Sequence variants of a minibinder against a phage tail X family protein

The target was a phage tail X family protein from Pseudovibrio.

Target sequence: MAELIEVDMDRPLDLICSRYYGHTKGSVEAVLNKNEHLVGIARMVPRGTKISMPVLGQNGTAATLKLWD

Starting binder sequence: SAKARLASELRTFLEGAFVTLREYRFEGDPDFARSVARATKHQLKRKIRAFTSDLRLQRRLDKRVDQAVDNALGGDERRAQRAADQALGIVMN

A model of the two together, with the target as the first chain:
Amino acid sequence: MAELIEVDMDRPLDLICSRYYGHTKGSVEAVLNKNEHLVGIARMVPRGTKISMPVLGQNGTAATLKLWD
Amino acid sequence: SAKARLASELRTFLEGAFVTLREYRFEGDPDFARSVARATKHQLKRKIRAFTSDLRLQRRLDKRVDQAVDNALGGDERRAQRAADQALGIVMN
Repeated sequence: MAELIEVDMDRPLDLICSRYYGHTKGSVEAVLNKNEHLVGIARMVPRGTKISMPVLGQNGTAATLKLWD
Repeated sequence: SAKARLASELRTFLEGAFVTLREYRFEGDPDFARSVARATKHQLKRKIRAFTSDLRLQRRLDKRVDQAVDNALGGDERRAQRAADQALGIVMN
């Protein structure tokens, strides 16, 4: 089930994904596919933008722990 | 109409993607730019398939979408815009 989040300050989408999933591989594309309104603003997503964060197939917690591998 | 709605959606989505891809071309993050490009192609092809089941029309539109996004990613804005205009023309005919 996808979680709906609201951007708390202007941030690049890859940073939003990195903080949420612990990585950016495949997550940016997955989020963009779920949220087509982000394509034109992905470089800097404005505060207040609502994003549906899809559940990724690999364990998101495990992916977060692998950031430093 | 369905044609006009698809043309509007294609125009709006491609224009947004061109802005994003232009901005990243000069910042040196090619992985992010490629992710944007792939997502753009994916979403536009879904919209095309929701519009028509005609395989020949789908392939014609897919080709123009690929060309538009690939040229925008490569920095050839003129070719990207030309391909986008071709896709819109195909939709409206």

All structures and effects on binding described here were predicted computationally, and none was measured.

Design 1. The mutation V36L lengthened a hydrophobic side chain in helix 2 of the starting binder, which served as the first parent. That parent could not be placed reliably on the target, so the contacts of its Val36 were unknown. The predicted outcome of V36L for engagement of the target was a loss. The variant's placement was also uncertain, leaving no structural explanation, and the mutation was not retained.

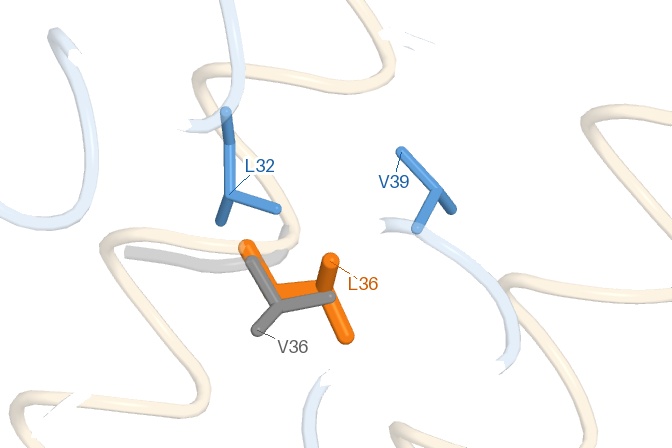
Binder mutation V36L with target Leu32 and Val39, showing the old side chain in gray, the new one in orange and target residues in blue. In every panel, a dashed line is a polar contact in that particular model; the text follows the consensus of the predictions, so the two can differ.

Design 2. Two mutations were made in binder helix 2, S35T and K47G, at positions with no assignable contacts. They yielded a binder that was predicted to grip the target less firmly than the parent, and no dependable binding mode emerged. Glycine and β-branched threonine can both destabilize a helix, but neither mutation could be singled out. Both were dropped.

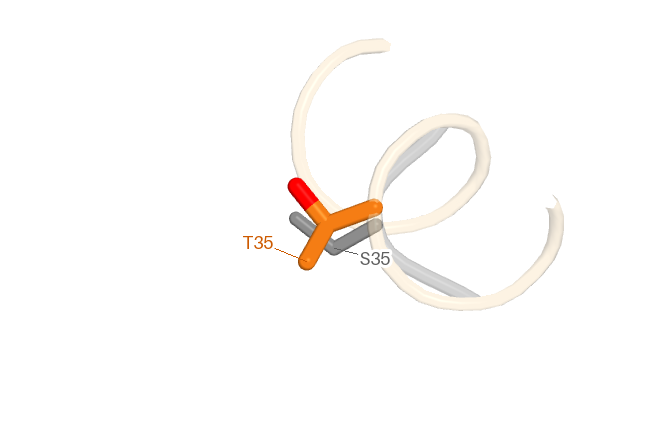
Binder mutation S35T, with the parent superimposed on the new pose and no target residue near enough to be drawn.

Design 3. In binder helix 1, F13Y added a hydroxyl to an aromatic ring and T20K replaced a short polar side chain with a long cationic one. The partners of the original residues were unresolved. Per the model, the pair probably impaired recognition of the target. The complex remained too uncertain to show which mutation mattered, and the parent was kept.

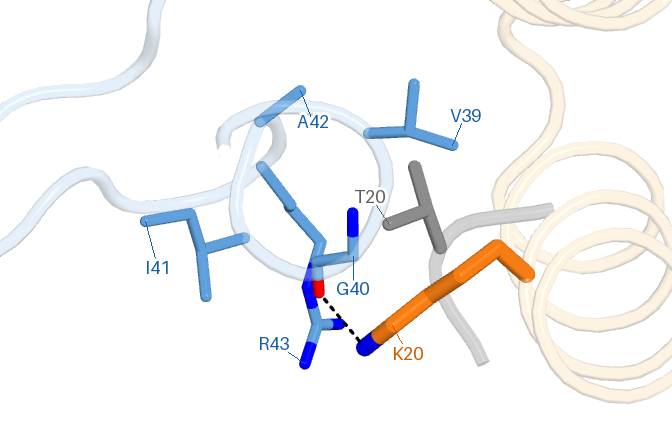
Binder mutation T20K with target Val39, Gly40, Ile41, Ala42 and Arg43.

Design 4. Here T20A was examined alone, removing the hydroxyl and methyl groups of binder Thr20, whose contacts were still undefined. Predicted binding to the target was diminished by it. Although Ala20 could not be located against the target either, the result suggested that the threonine side chain contributed something useful. Thr20 was retained.

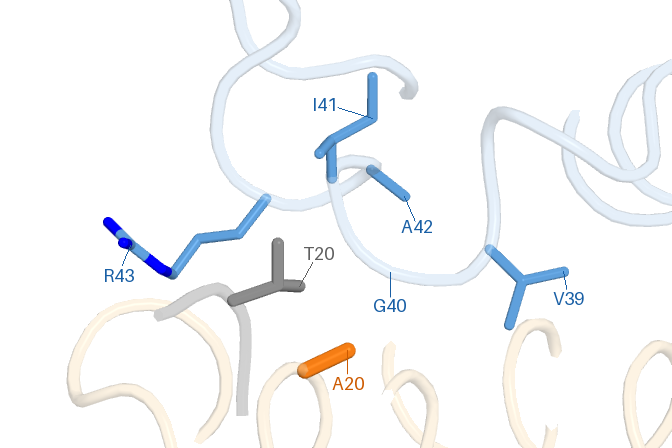
Binder mutation T20A beside the target segment from Val39 to Arg43.

Design 5. A39M put a long, flexible side chain in place of binder Ala39, a helix 2 residue without established partners. Its computed effect on engagement of the target was a loss. With no trustworthy pose for the variant, crowding by methionine was only a possible explanation. The starting sequence remained the parent.

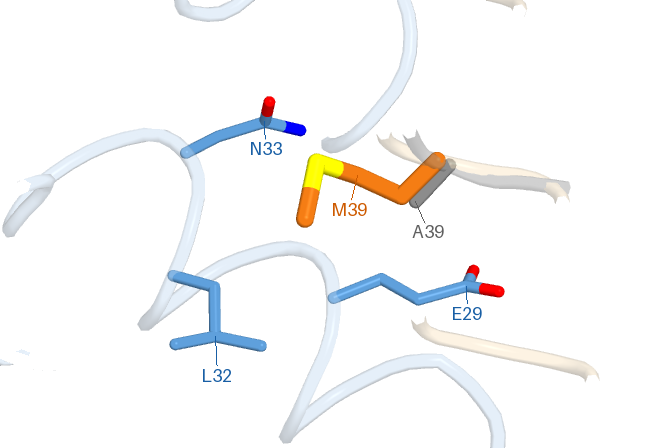
Binder mutation A39M with target Glu29, Leu32 and Asn33, the parent being superimposed on the new pose.

Design 6. Y24A removed the aromatic ring of Tyr24 in binder helix 1, another residue whose contacts were unknown. It yielded a binder that was expected to grip the target more firmly than the parent. The complex could now be modelled with confidence, and Ala24 only grazed target Arg43. So marginal a contact suggested that the benefit came from removing an obstructive ring. This design became the parent.

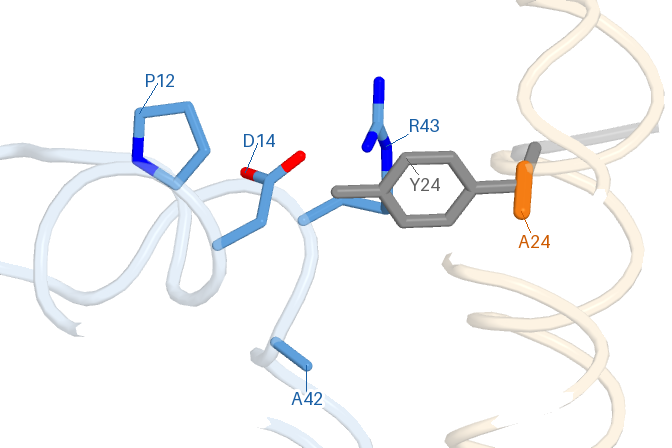
Binder mutation Y24A with target Pro12, Asp14, Ala42 and Arg43.

Design 7. E23L in binder helix 1 was combined with D29G in the following loop. Binder Glu23 had rested against target Arg43, while binder Asp29 had formed a salt bridge with that arginine and lain near the similarly charged target Asp14. Per the model, the mutations probably left recognition of the target about the same. Leu23 maintained the packing, whereas Gly29 made no persistent contact. Losing an attraction together with a repulsion may have roughly balanced out. Neither mutation was carried forward.

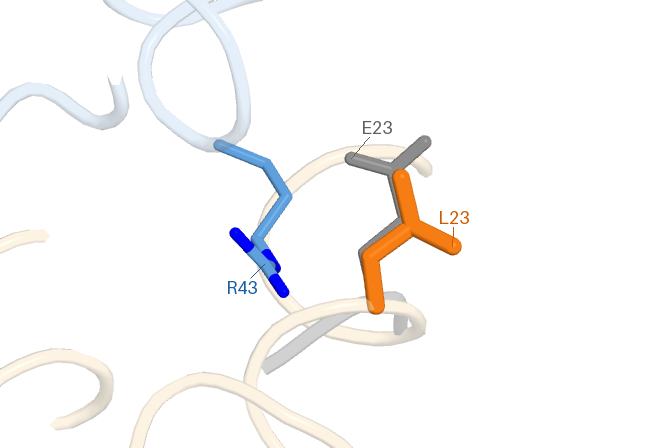
Binder mutation E23L with target Arg43.

Design 8. K47R was examined next, at a binder helix 2 lysine that formed a salt bridge with target Glu36. Modelled binding was diminished by it, and the binder no longer had a well-defined position. Because the positive charge was conserved, the size or geometry of the guanidinium group may have suited the site less well than the amine. Lys47 was kept.

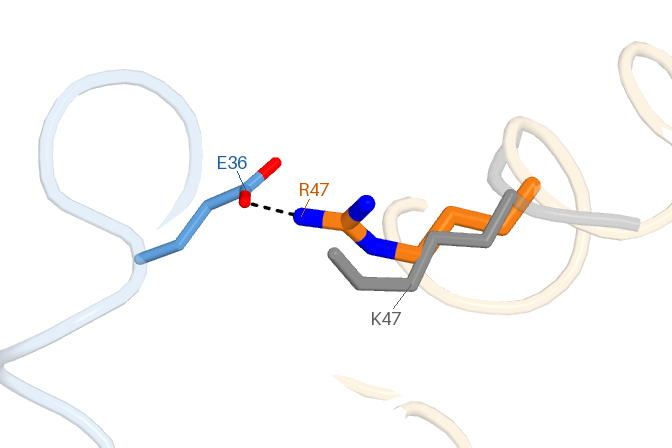
Binder mutation K47R with target Glu36.

Design 9. F32W enlarged the ring of binder Phe32, which lay in helix 2 against target Asp14, Val28, Ala42 and Arg43. The predicted outcome for engagement of the target was a large loss. No reliable contacts could be assigned to Trp32. The surrounding target residues probably formed a recess that accommodated a phenyl ring better than the larger indole, and the parent was unchanged.

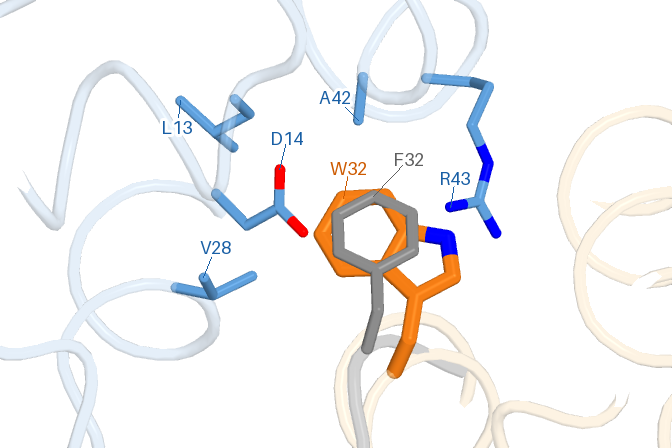
Binder mutation F32W with target Leu13, Asp14, Val28, Ala42 and Arg43.

Design 10. R38V replaced a binder helix 2 arginine that both lay against target Glu29 and formed a salt bridge with it. The resulting binder was predicted to hold the target far less firmly than the parent, and its orientation became uncertain. Valine has neither the reach nor the charge to pair with the glutamate, which probably contributed to the decline. The mutation was discarded.

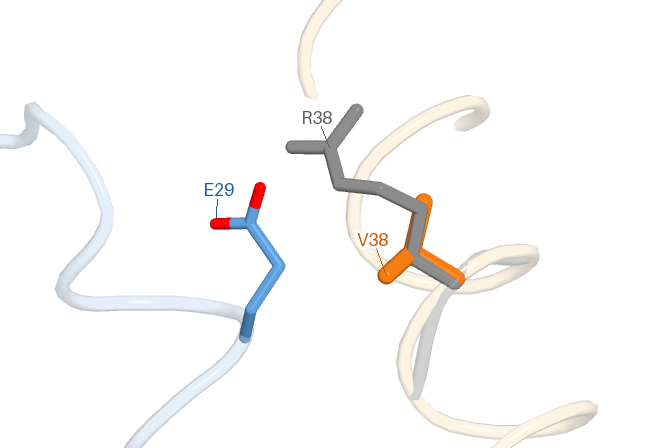
Binder mutation R38V with target Glu29.

Design 11. A39T introduced a branched, polar side chain where binder Ala39 sat against target Glu29 and Leu32. Per the model, it probably impaired recognition of the target severely. The variant lacked a credible bound arrangement. Together with A39M, this suggested that helix 2 approached the target too closely here to admit much more than a methyl group. Ala39 was retained.

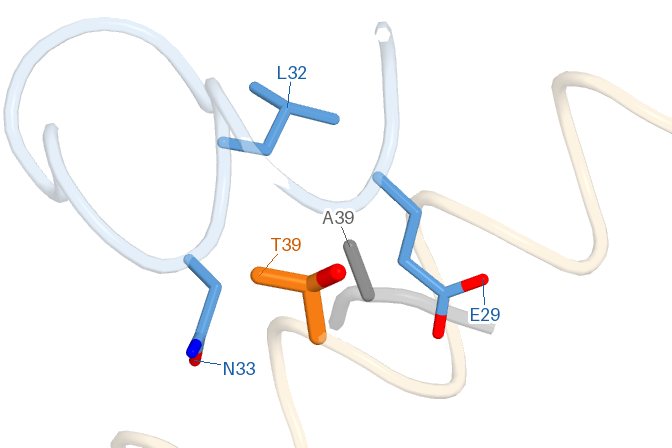
Binder mutation A39T with target Glu29, Leu32 and Asn33.

Design 12. Here E27D was examined, shortening by one methylene a binder helix 1 glutamate that only brushed target Arg43. Predicted binding was greatly enhanced by it. Asp27 packed against that arginine and formed a salt bridge with it. As the charge was unchanged, the shorter side chain probably held its carboxylate in a better position, with less flexibility to lose on pairing. This design, carrying Y24A and E27D, became the parent.

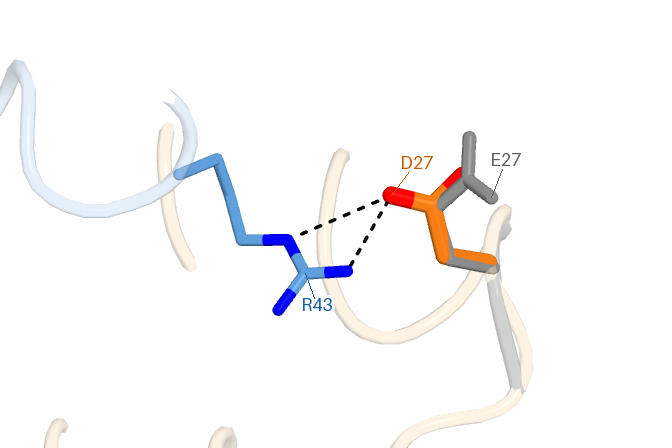
Binder mutation E27D with target Arg43.

Design 13. F26R exchanged an aromatic residue for a charged one in binder helix 1, where Phe26 had no lasting contact with the target. The computed outcome for engagement was an improvement. Arg26 likewise had no stable target partner. Elsewhere, binder Asp29 gained packing against target Arg43, and binder Ser35 lost its packing against target Glu29. The effect was presumably indirect, perhaps a small adjustment of the neighbouring loop, but the contacts did not establish a cause. F26R was carried forward.

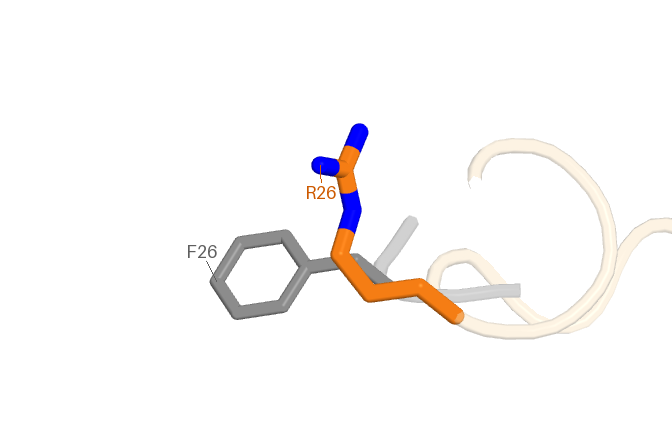
Binder mutation F26R, with no target residue close enough to be shown.

Design 14. R38K and A39K placed adjacent lysines in binder helix 2. Binder Arg38 had packed and paired with target Glu29, and binder Ala39 had contacted target Glu29 and Leu32. The mutations yielded a binder expected to grip the target far less firmly than the parent. It could not be positioned with confidence. Crowding at binder position 39 would agree with the methionine and threonine variants, although the share due to R38K was not separable. Both mutations were rejected.

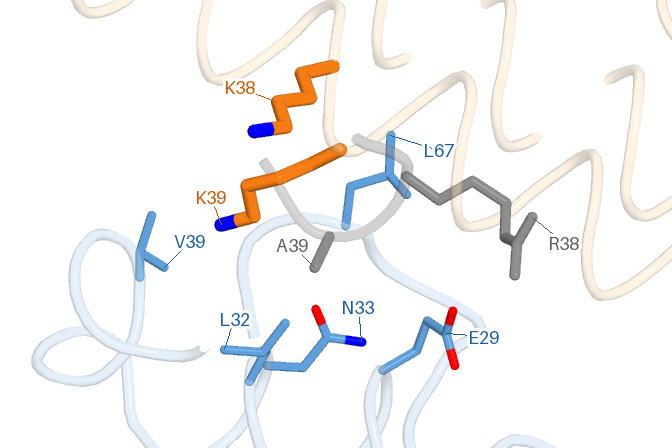
Binder mutations A39K and R38K with target Glu29, Leu32, Asn33, Val39 and Leu67.

Design 15. T20S removed the methyl group of binder Thr20, which in this parent hydrogen-bonded to the backbone of target Val39 and Gly40. According to the model, it probably impaired recognition of the target. Ser20 kept the bond to target Val39 but not that to Gly40. The methyl group may have helped orient the hydroxyl toward the point where the target helix gave way to a loop. The parent was retained.

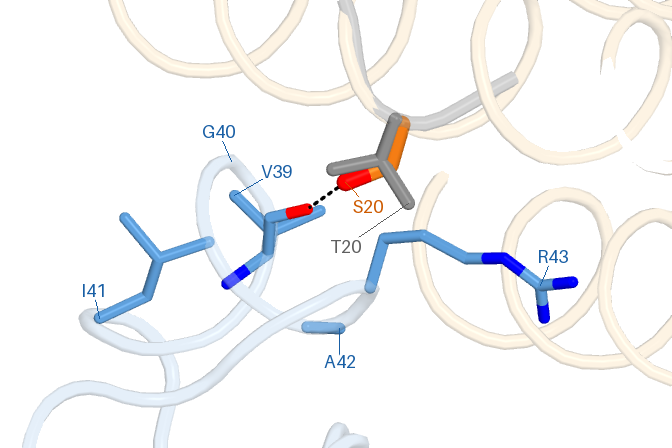
Binder mutation T20S with target Val39, Gly40, Ile41, Ala42 and Arg43.

Design 16. T20A was examined again, now in a parent whose Thr20 had defined hydrogen bonds to the target backbone. Computed binding was sharply diminished by it. Ala20 made only glancing contact with target Val39, and packing was also lost between binder Val36 and target Leu32 and between binder Ala39 and target Glu29. The larger penalty than with serine suggested that the hydroxyl helped seat the whole binder, including helix 2. The mutation was not kept.

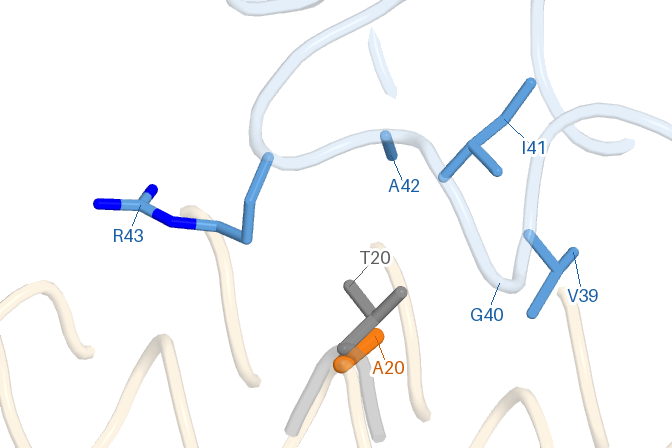
Binder mutation T20A with target residues Val39 through Arg43.

Design 17. F13L in binder helix 1 was paired with H42Y in helix 2. Binder Phe13 had lain against target Glu36 and Val39, and binder His42 against target Asn33. The predicted outcome for engagement of the target was an improvement. Leu13 touched only target Val39, while Tyr42 preserved the contact with Asn33. Binder Ser35 regained its packing against target Glu29, and binder Gln43 gained a hydrogen bond to the backbone of target Leu32 while losing its packing against Asn33. Helix 2 may have settled more favorably, although neither mutation could be credited alone. Both entered the parent.

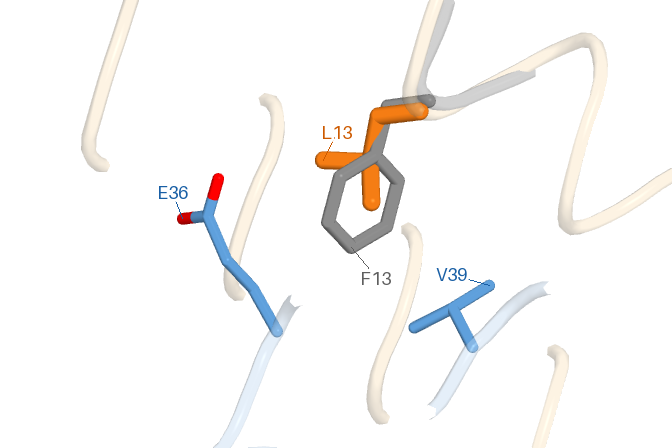
Binder mutation F13L with target Glu36 and Val39.

Design 18. F32E substituted a carboxylate for the binder ring that nestled among target Asp14, Val28, Ala42 and Arg43. It yielded a binder modelled to grip the target far less firmly than the parent. Glu32 formed a salt bridge with target Arg43 but lay near the negative charge of target Asp14, and binder Asp29 lost both its packing and its salt bridge with Arg43. The new ion pair probably displaced an existing one while sacrificing the ring's fit. As with F32W, the site appeared to prefer phenylalanine, which was retained.

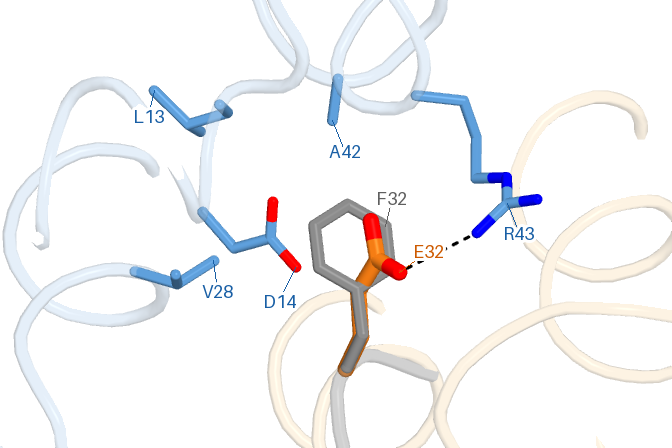
Binder mutation F32E with target Leu13, Asp14, Val28, Ala42 and Arg43.

Design 17 ranked highest overall and carried F13L, Y24A, F26R, E27D and H42Y. Its predicted binding was far better than that of the starting binder, and its interface was modelled with confidence.

Final binder sequence: SAKARLASELRTLLEGAFVTLREARRDGDPDFARSVARATKYQLKRKIRAFTSDLRLQRRLDKRVDQAVDNALGGDERRAQRAADQALGIVMN

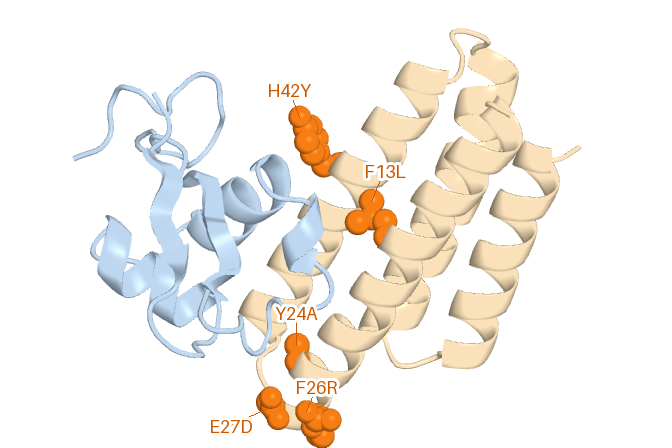
The whole final complex, with the target in pale blue, the binder in pale orange and side chains that differ from the starting binder as orange spheres.

Around target Arg43, the predictions favored acidic binder residues beside a hydrophobic anchor. Binder Asp27 and Asp29 formed salt bridges with the arginine, and Glu23 lay against it. Aspartate was strongly preferred to glutamate at position 27, whereas positions 23 and 29 tolerated a joint replacement. Binder Phe32 supplied the anchor, and both a larger ring and an acid were strongly disfavored there. Against the backbone of target Val39 and Gly40, binder position 20 was best served by threonine, followed by serine and then alanine.

Along the target helix, the predictions favored alanine at binder position 39, facing target Glu29 and Leu32, with basic residues on either side. Binder Arg38 paired with target Glu29, and binder Arg46 and Lys47 with target Glu36. Binder Ser35, Val36, Tyr42 and Gln43 completed this face, although Gln43 and Arg46 were never varied. Alanine at binder position 24, arginine at 26, and Leu13 together with Tyr42 were also preferred. The binder changes to avoid, on these predictions, were added bulk at positions 32, 36 or 39, loss of the hydroxyl at 20, a short hydrophobic residue at 38, and arginine in place of lysine at 47.